Designing a minibinder against a lactoylglutathione lyase-related enzyme from Ralstonia solanacearum

Target sequence: MASVINWFEIPTADFPRAVTFYEHVFDTRLKQEDMGELRMGVFPAGETTVHGALVHGQGFAPSDRGSVLYLNAPDLDTVLERVNGNGGQCVFGPMTLPDHMGRIAHIVDTEGNRIGLHEPDATTQAYLLQP

Starting binder sequence: GLREKRYTADGNLVVELFNARGQAVAVGVLEKAGFLNVVARDPRTGRQALSAFLVEDRSPEAVARASEREAERLLEALR

Structure prediction before any mutation:
Amino acid sequence: MASVINWFEIPTADFPRAVTFYEHVFDTRLKQEDMGELRMGVFPAGETTVHGALVHGQGFAPSDRGSVLYLNAPDLDTVLERVNGNGGQCVFGPMTLPDHMGRIAHIVDTEGNRIGLHEPDATTQAYLLQP
Amino acid sequence: GLREKRYTADGNLVVELFNARGQAVAVGVLEKAGFLNVVARDPRTGRQALSAFLVEDRSPEAVARASEREAERLLEALR
Repeated sequence: MASVINWFEIPTADFPRAVTFYEHVFDTRLKQEDMGELRMGVFPAGETTVHGALVHGQGFAPSDRGSVLYLNAPDLDTVLERVNGNGGQCVFGPMTLPDHMGRIAHIVDTEGNRIGLHEPDATTQAYLLQP
Repeated sequence: GLREKRYTADGNLVVELFNARGQAVAVGVLEKAGFLNVVARDPRTGRQALSAFLVEDRSPEAVARASEREAERLLEALR
């Protein structure tokens, strides 16, 4: 089933710093692309999943206000350790939610964005593991 | 509507939401900076959706209503 969100963007003030942070925190590699005056670091994703990127350019200002993008963090403790070790800060949680809804936290990344992290419950993670 | 249960956990207002069958389908958490986090779970599939936004009216009743409205939107998106 397709998500209402088709594409997400996380603004950055210092693009190399932001790329390093997200690559280390999520143990991944971003594909760096130039799109005119914009620089982008594209997150890896499957063909049927929501895609998104770090973006640097005019009109893209990091903020800890407004909507909070929730990123998947199946091992929340490890992700939070990496956040703290790579210049970010946990500012809310980790908090265990009732009723098998997992855990949540908010961080501030190196750019000043407030980002949500969600760890699905162990039962839900087993359910969602599909090729 | 959804039925609710409210309480405070470590300074965060928690609103649990249940459907007519008594199944927990969502939770709203207002944290100290004023972000209301709403997590919904489809009881049939286990799929989840999340939303977080700043709220101006942080009264328990306003938070409960905002949580219910957002939970209904997320549950619809999960169908």

All structures and outcomes here are computed predictions, unverified by measurement.

Trial 1. Problem: What is the predicted effect of Ala77Asp on binding? Solution: Positive. In the binder's helix, Ala77 only grazes the target's Met1, while Asp77 also brushes Val4. Such faint contacts do not explain the gain. This variant becomes the parent sequence, the best design so far, on which further replacements are made.

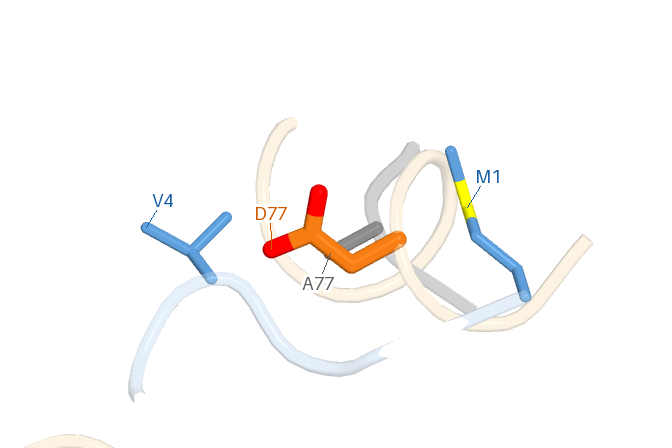
Ala77Asp near the target's Met1 and Val4, with the old side chain gray, the new one orange and target residues blue. Dashes in these pictures mark polar contacts in a single prediction; the text goes by what most predictions agree on, which may be fewer bonds.

Trial 2. Problem: How should Arg47Tyr/Asp77Asn rank against the parent sequence in predicted binding? Solution: Far below it. The binder's Tyr47, on a strand, rests against the target's Leu128, which arginine hardly reached. Asn77 settles against the target's Val4, while binder Val27 loses target Leu97. Two charges disappear together, and the contacts do not reveal which replacement costs so much.

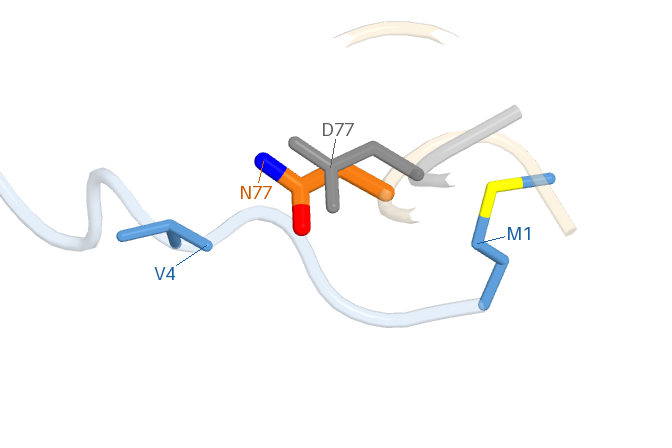
Asp77Asn beside the target's Met1 and Val4.

Trial 3. Problem: Is binding expected to get worse or better with Gln48Gly? Solution: Much worse, most likely. The binder's Gln48, on a strand, hydrogen-bonds to the backbone of the target's Met101. With glycine the binder shifts, and position 48 merely skims the target's Tyr127 and Leu128. Removing the side chain probably leaves a gap and loosens the strand.

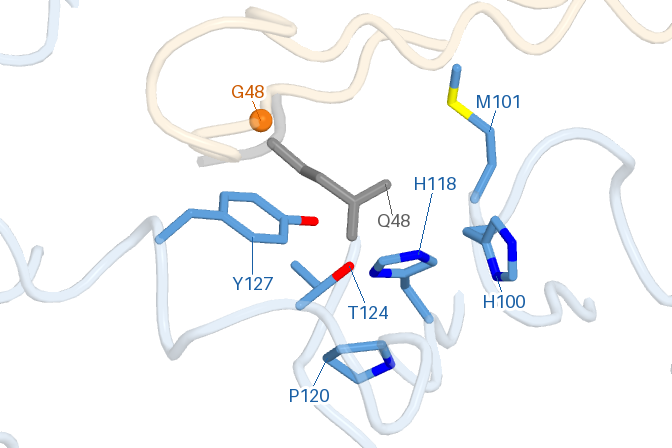
Gln48Gly with the target's His100, Met101, His118, Pro120, Thr124 and Tyr127.

Trial 4. Problem: What is the modelled effect of Glu31Asp/Gln48Glu on binding? Solution: Neutral, so the parent sequence stays. The binder's Asp31, on a strand, keeps glutamate's salt bridge to the target's Arg114 and its contact with Phe92. Glu48 gives up the bond to target Met101 and makes only light contacts. Binder Val27 loses target Leu97, but binder Arg41 gains hydrogen bonds to the target backbone at Asp99 and His100, perhaps compensating.

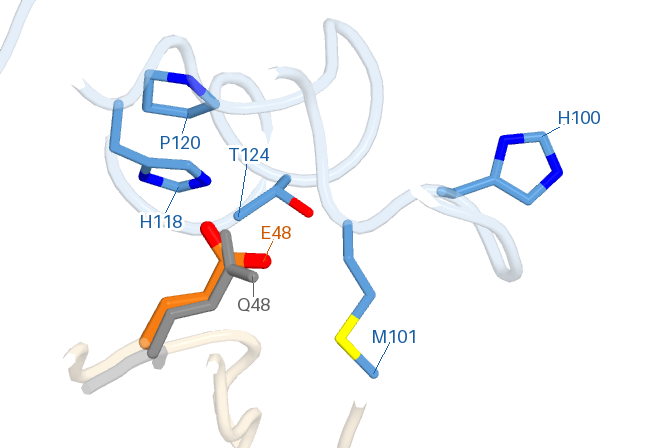
Gln48Glu with the target's His100, Met101, His118, Pro120 and Thr124.

Trial 5. Problem: Where does Val39Tyr/Arg41Asn rank against the parent sequence in predicted binding? Solution: Far below, with no reliable placement on the target. The binder's Val39 nestles against the target's Leu97 and Met101, while Arg41, on the same strand, touches Met101 and hydrogen-bonds to Thr124. Tyrosine may be too bulky for this hydrophobic spot, though the two replacements cannot be separated.

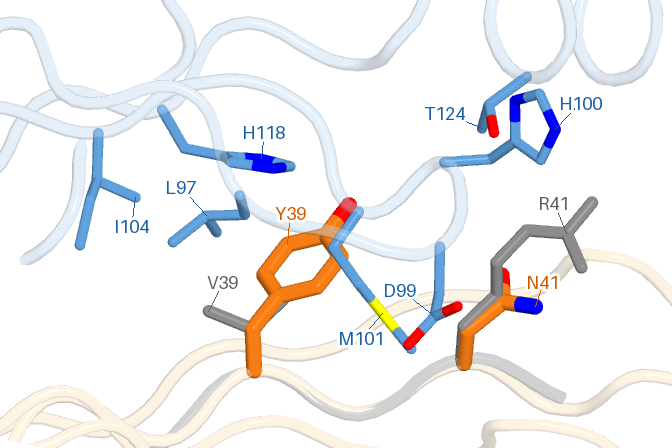
Val39Tyr/Arg41Asn laid onto the parent sequence's pose, near the target's Leu97, Met101 and Thr124.

Trial 6. Problem: Should binding weaken or strengthen with Arg41Ala? Solution: Most likely neither, and the replacement is not kept. The binder's Ala41 still touches the target's Met101 but cannot bond to Thr124. Elsewhere, binder Arg47 gains contact with target Leu128, and binder Val27 loses target Leu97. Arginine's charge and hydrogen bond appear dispensable.

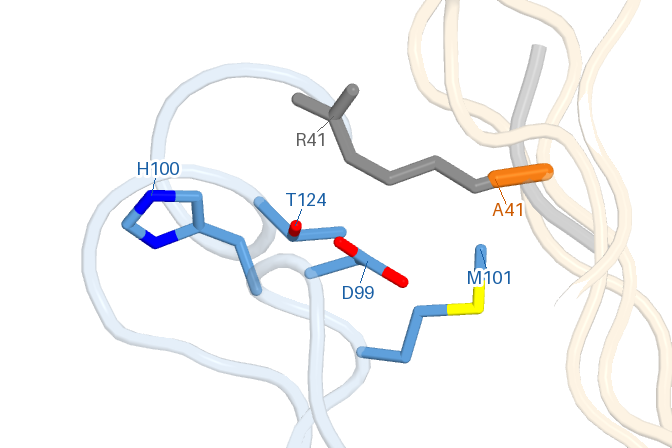
Arg41Ala with the target's Asp99, His100, Met101 and Thr124.

Trial 7. Problem: What effect is Asn37Asp predicted to have on binding? Solution: Neutral, leaving the parent sequence unchanged. On a binder strand, aspartate reproduces asparagine's hydrogen bonds to the target's Tyr70 and His106 and its contact with Ile104. The two are nearly identical in shape, and the site seems to tolerate the charge.

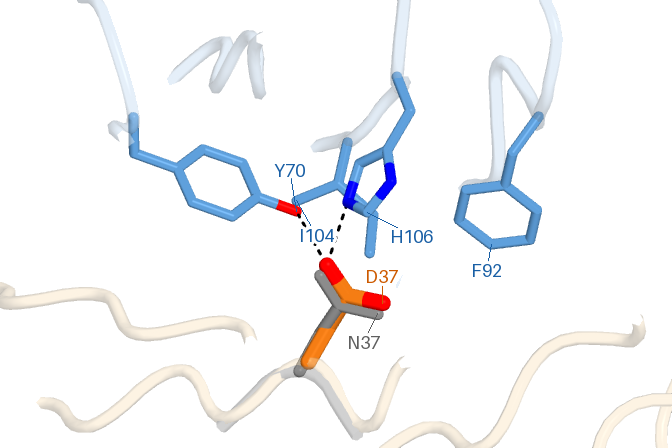
Asn37Asp with the target's Tyr70, Phe92, Ile104 and His106.

Trial 8. Problem: How does Asn37Leu rank against the parent sequence in computed binding? Solution: Far below, and the binder can no longer be placed with confidence. Leucine is roughly asparagine's size, but its side chain cannot hydrogen-bond to the target's Tyr70 or His106. Together with the aspartate result, this suggests that they need a polar partner.

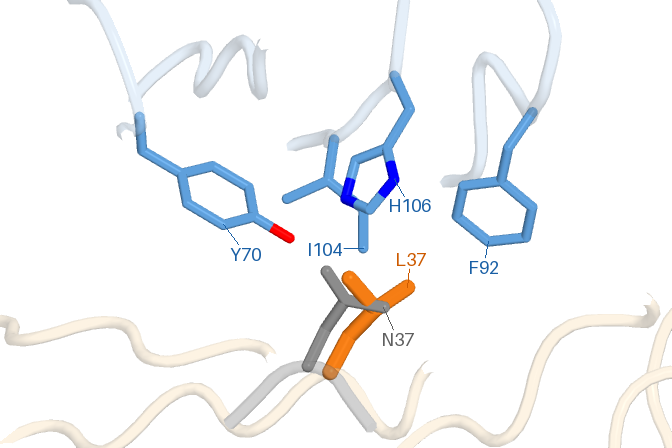
Asn37Leu with the target's Tyr70, Phe92, Ile104 and His106.

Trial 9. Problem: Does predicted binding get worse or better with Phe35Tyr/Gln48Tyr? Solution: Better, most likely. The binder's Tyr35, on a strand, preserves phenylalanine's contacts with the target's Val68, His106 and Arg114, and adds a hydrogen bond to the Asp64 backbone. Tyr48 trades glutamine's bond to target Met101 for bonds to Thr124 and the backbone of His100 and Asp121, and lies against Met101, His118, Pro120 and Thr124. Binder Val27 loses target Leu97. Both tyrosines plausibly help by combining a broad ring with a polar tip, but neither is tested alone. This variant becomes the parent sequence.

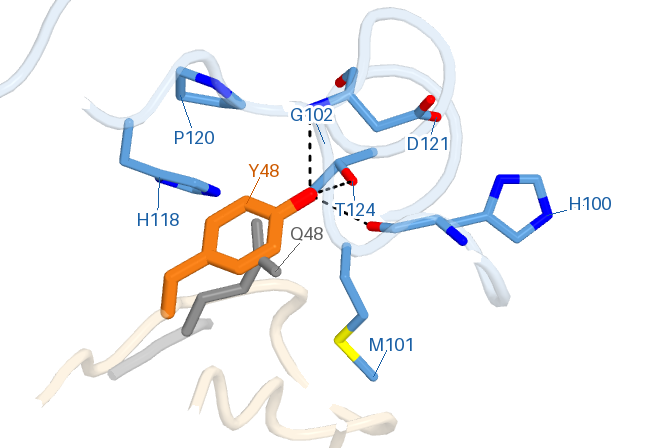
Gln48Tyr with the target's His100, Met101, Gly102, His118, Pro120, Asp121 and Thr124.

Trial 10. Problem: What is the expected effect of Ala33Gly/Tyr35Asn on binding? Solution: Strongly negative. The binder's Asn35 only brushes the target's Arg114, giving up the ring's contacts with Val68 and His106 and the bond to Asp64. In the adjoining binder loop, Gly33 loses alanine's faint touch on Arg114, and binder Ala52 parts from target Tyr70. Losing the ring is a plausible cause, though a floppier loop may contribute.

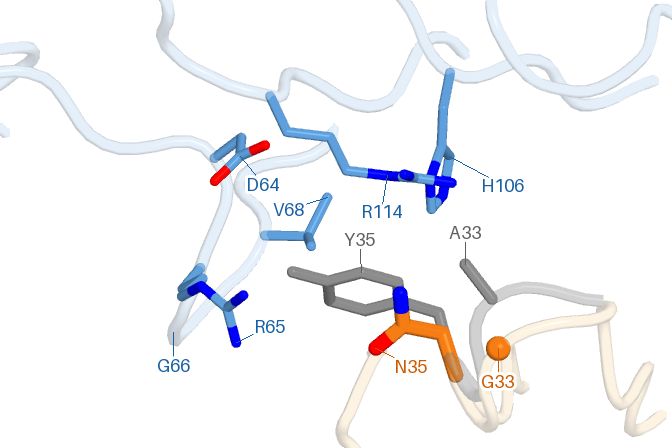
Ala33Gly/Tyr35Asn with the target's Asp64, Arg65, Gly66, Val68, His106 and Arg114.

Trial 11. Problem: How should Arg41Phe rank against the parent sequence in modelled binding? Solution: Far below, with no dependable binding arrangement. The binder's Arg41 touches the target's Met101 and bonds to Thr124. Since alanine is tolerated without that bond, the likelier trouble is a rigid ring crowding a space that flexible arginine can adapt to.

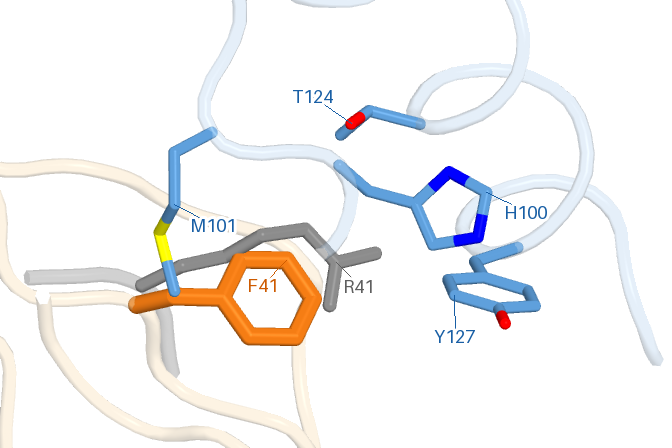
Arg41Phe laid onto the parent sequence's pose, with the target's His100, Met101, Thr124 and Tyr127.

Trial 12. Problem: Is binding predicted to get worse or better with Ser51Trp? Solution: Much worse, most likely. The binder's Ser51 has only a glancing contact with the target's Tyr70, whereas tryptophan presses against Ser67. That added contact does not explain the drop. Perhaps the large ring disturbs the binder strand, where Leu50 and Ala52 both meet the target.

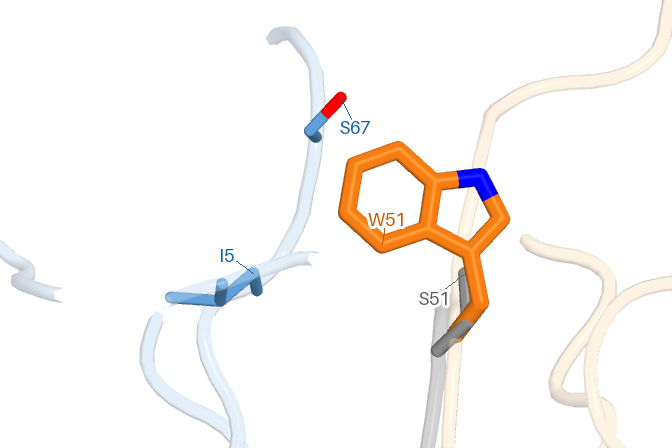
Ser51Trp with the target's Ile5 and Ser67.

Trial 13. Problem: What effect is Glu31Gly/Asn37Thr computed to have on binding? Solution: Strongly negative, and the binder's position becomes uncertain. Its Gly31 has no side chain to pair with the target's Arg114 or cover Phe92. Thr37 is polar, but shorter than asparagine and branched, so it may miss the target's Tyr70 and His106. Either change could be responsible.

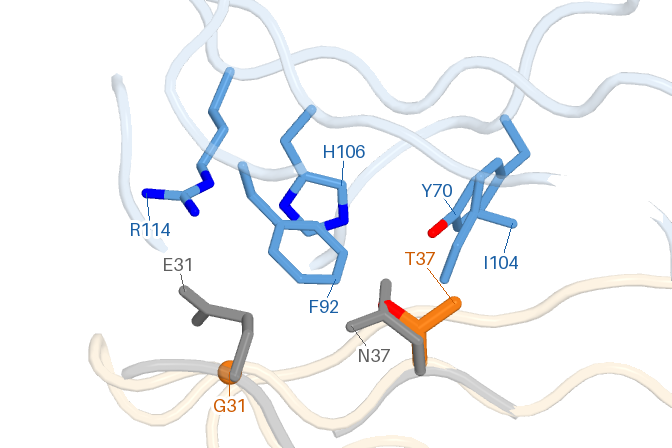
Glu31Gly/Asn37Thr laid onto the parent sequence's pose, with the target's Tyr70, Phe92, Ile104, His106 and Arg114.

Trial 14. Problem: Where should Glu31Leu/Thr45Asp rank against the parent sequence in predicted binding? Solution: Far below, without a trustworthy model of the complex. Leucine at binder position 31 might suit the target's Phe92 but cannot form the salt bridge to Arg114. Thr45, in a binder loop, has no consistent target contact, so suspicion falls on the lost bridge, although Asp45 is not ruled out.

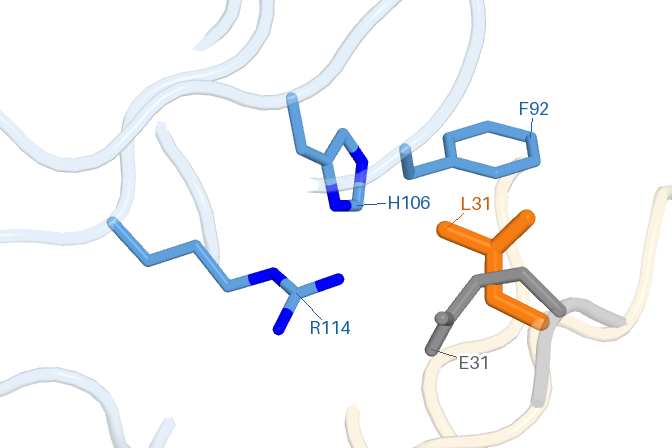
Glu31Leu laid onto the parent sequence's pose, with the target's Phe92, His106 and Arg114.

Trial 15. Problem: Should binding weaken or strengthen with Tyr7Glu/Ala52Gly? Solution: It most likely weakens greatly. The binder's Ala52 forms a backbone-to-backbone hydrogen bond with the target's Val68 and sits against Val68 and Tyr70. Gly52 holds none of these contacts, and Glu7, on another strand, loses tyrosine's light touch on target Pro98. The binder shifts, and its Tyr48 no longer rests against target Thr124. Glycine may make the strand too flexible to hold its backbone bond, though Glu7 could also unsettle the fold.

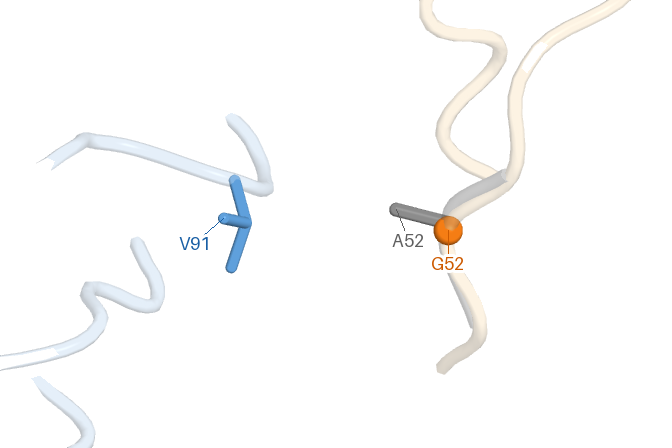
Ala52Gly near the target's Val91, with the old binder laid onto the new pose.

Trial 16. Problem: What is the predicted effect of Glu31Lys/Glu76Arg on binding? Solution: Strongly negative, with no convincing fit to the target. The binder's Lys31 puts a positive charge where glutamate paired with the target's Arg114, probably turning attraction into repulsion. Glu76, in the binder's helix, only grazes target Met1, but its replacement may share the blame.

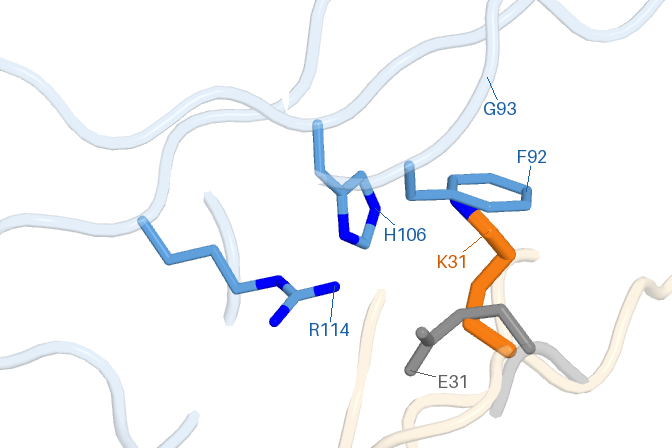
Glu31Lys laid onto the parent sequence's pose, with the target's Phe92, Gly93, His106 and Arg114.

The best design overall comes from trial 9 and carries Phe35Tyr/Gln48Tyr/Ala77Asp. Its interface is modelled with confidence, and it is predicted to bind better than the starting design.

Final binder sequence: GLREKRYTADGNLVVELFNARGQAVAVGVLEKAGYLNVVARDPRTGRYALSAFLVEDRSPEAVARASEREAERLLEDLR

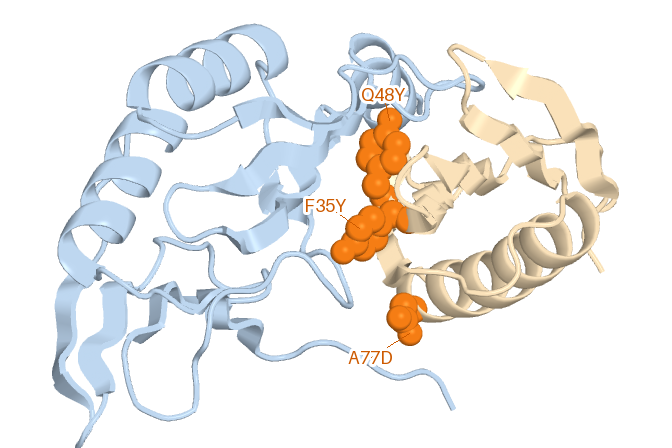
The final complex, with the target pale blue, the binder pale orange and the side chains that differ from the start as orange spheres.

The predictions favor a binder whose strands combine hydrophobic contact with well-placed polar groups. They favor an acid at binder position 31, facing the target's Arg114, and asparagine or aspartate at 37, facing Tyr70 and His106. Tyrosines at 35 and 48, judged as a pair, supply rings that cover the target and hydroxyls able to reach its backbone. The binder's Val27, Val29 and Val39 cover the target loop from Met95 to Met101, while its Leu50 and Ala52 meet Val68, Tyr70 and His118. Aspartate at binder position 77 is favored for unclear reasons.

On the binder, the predictions disfavor glycine at 48, leucine at 37, phenylalanine at 41 and tryptophan at 51. Paired replacements also warn, less conclusively, against losing the acid at 31 or the ring at 35, enlarging Val39, and putting glycine at 52.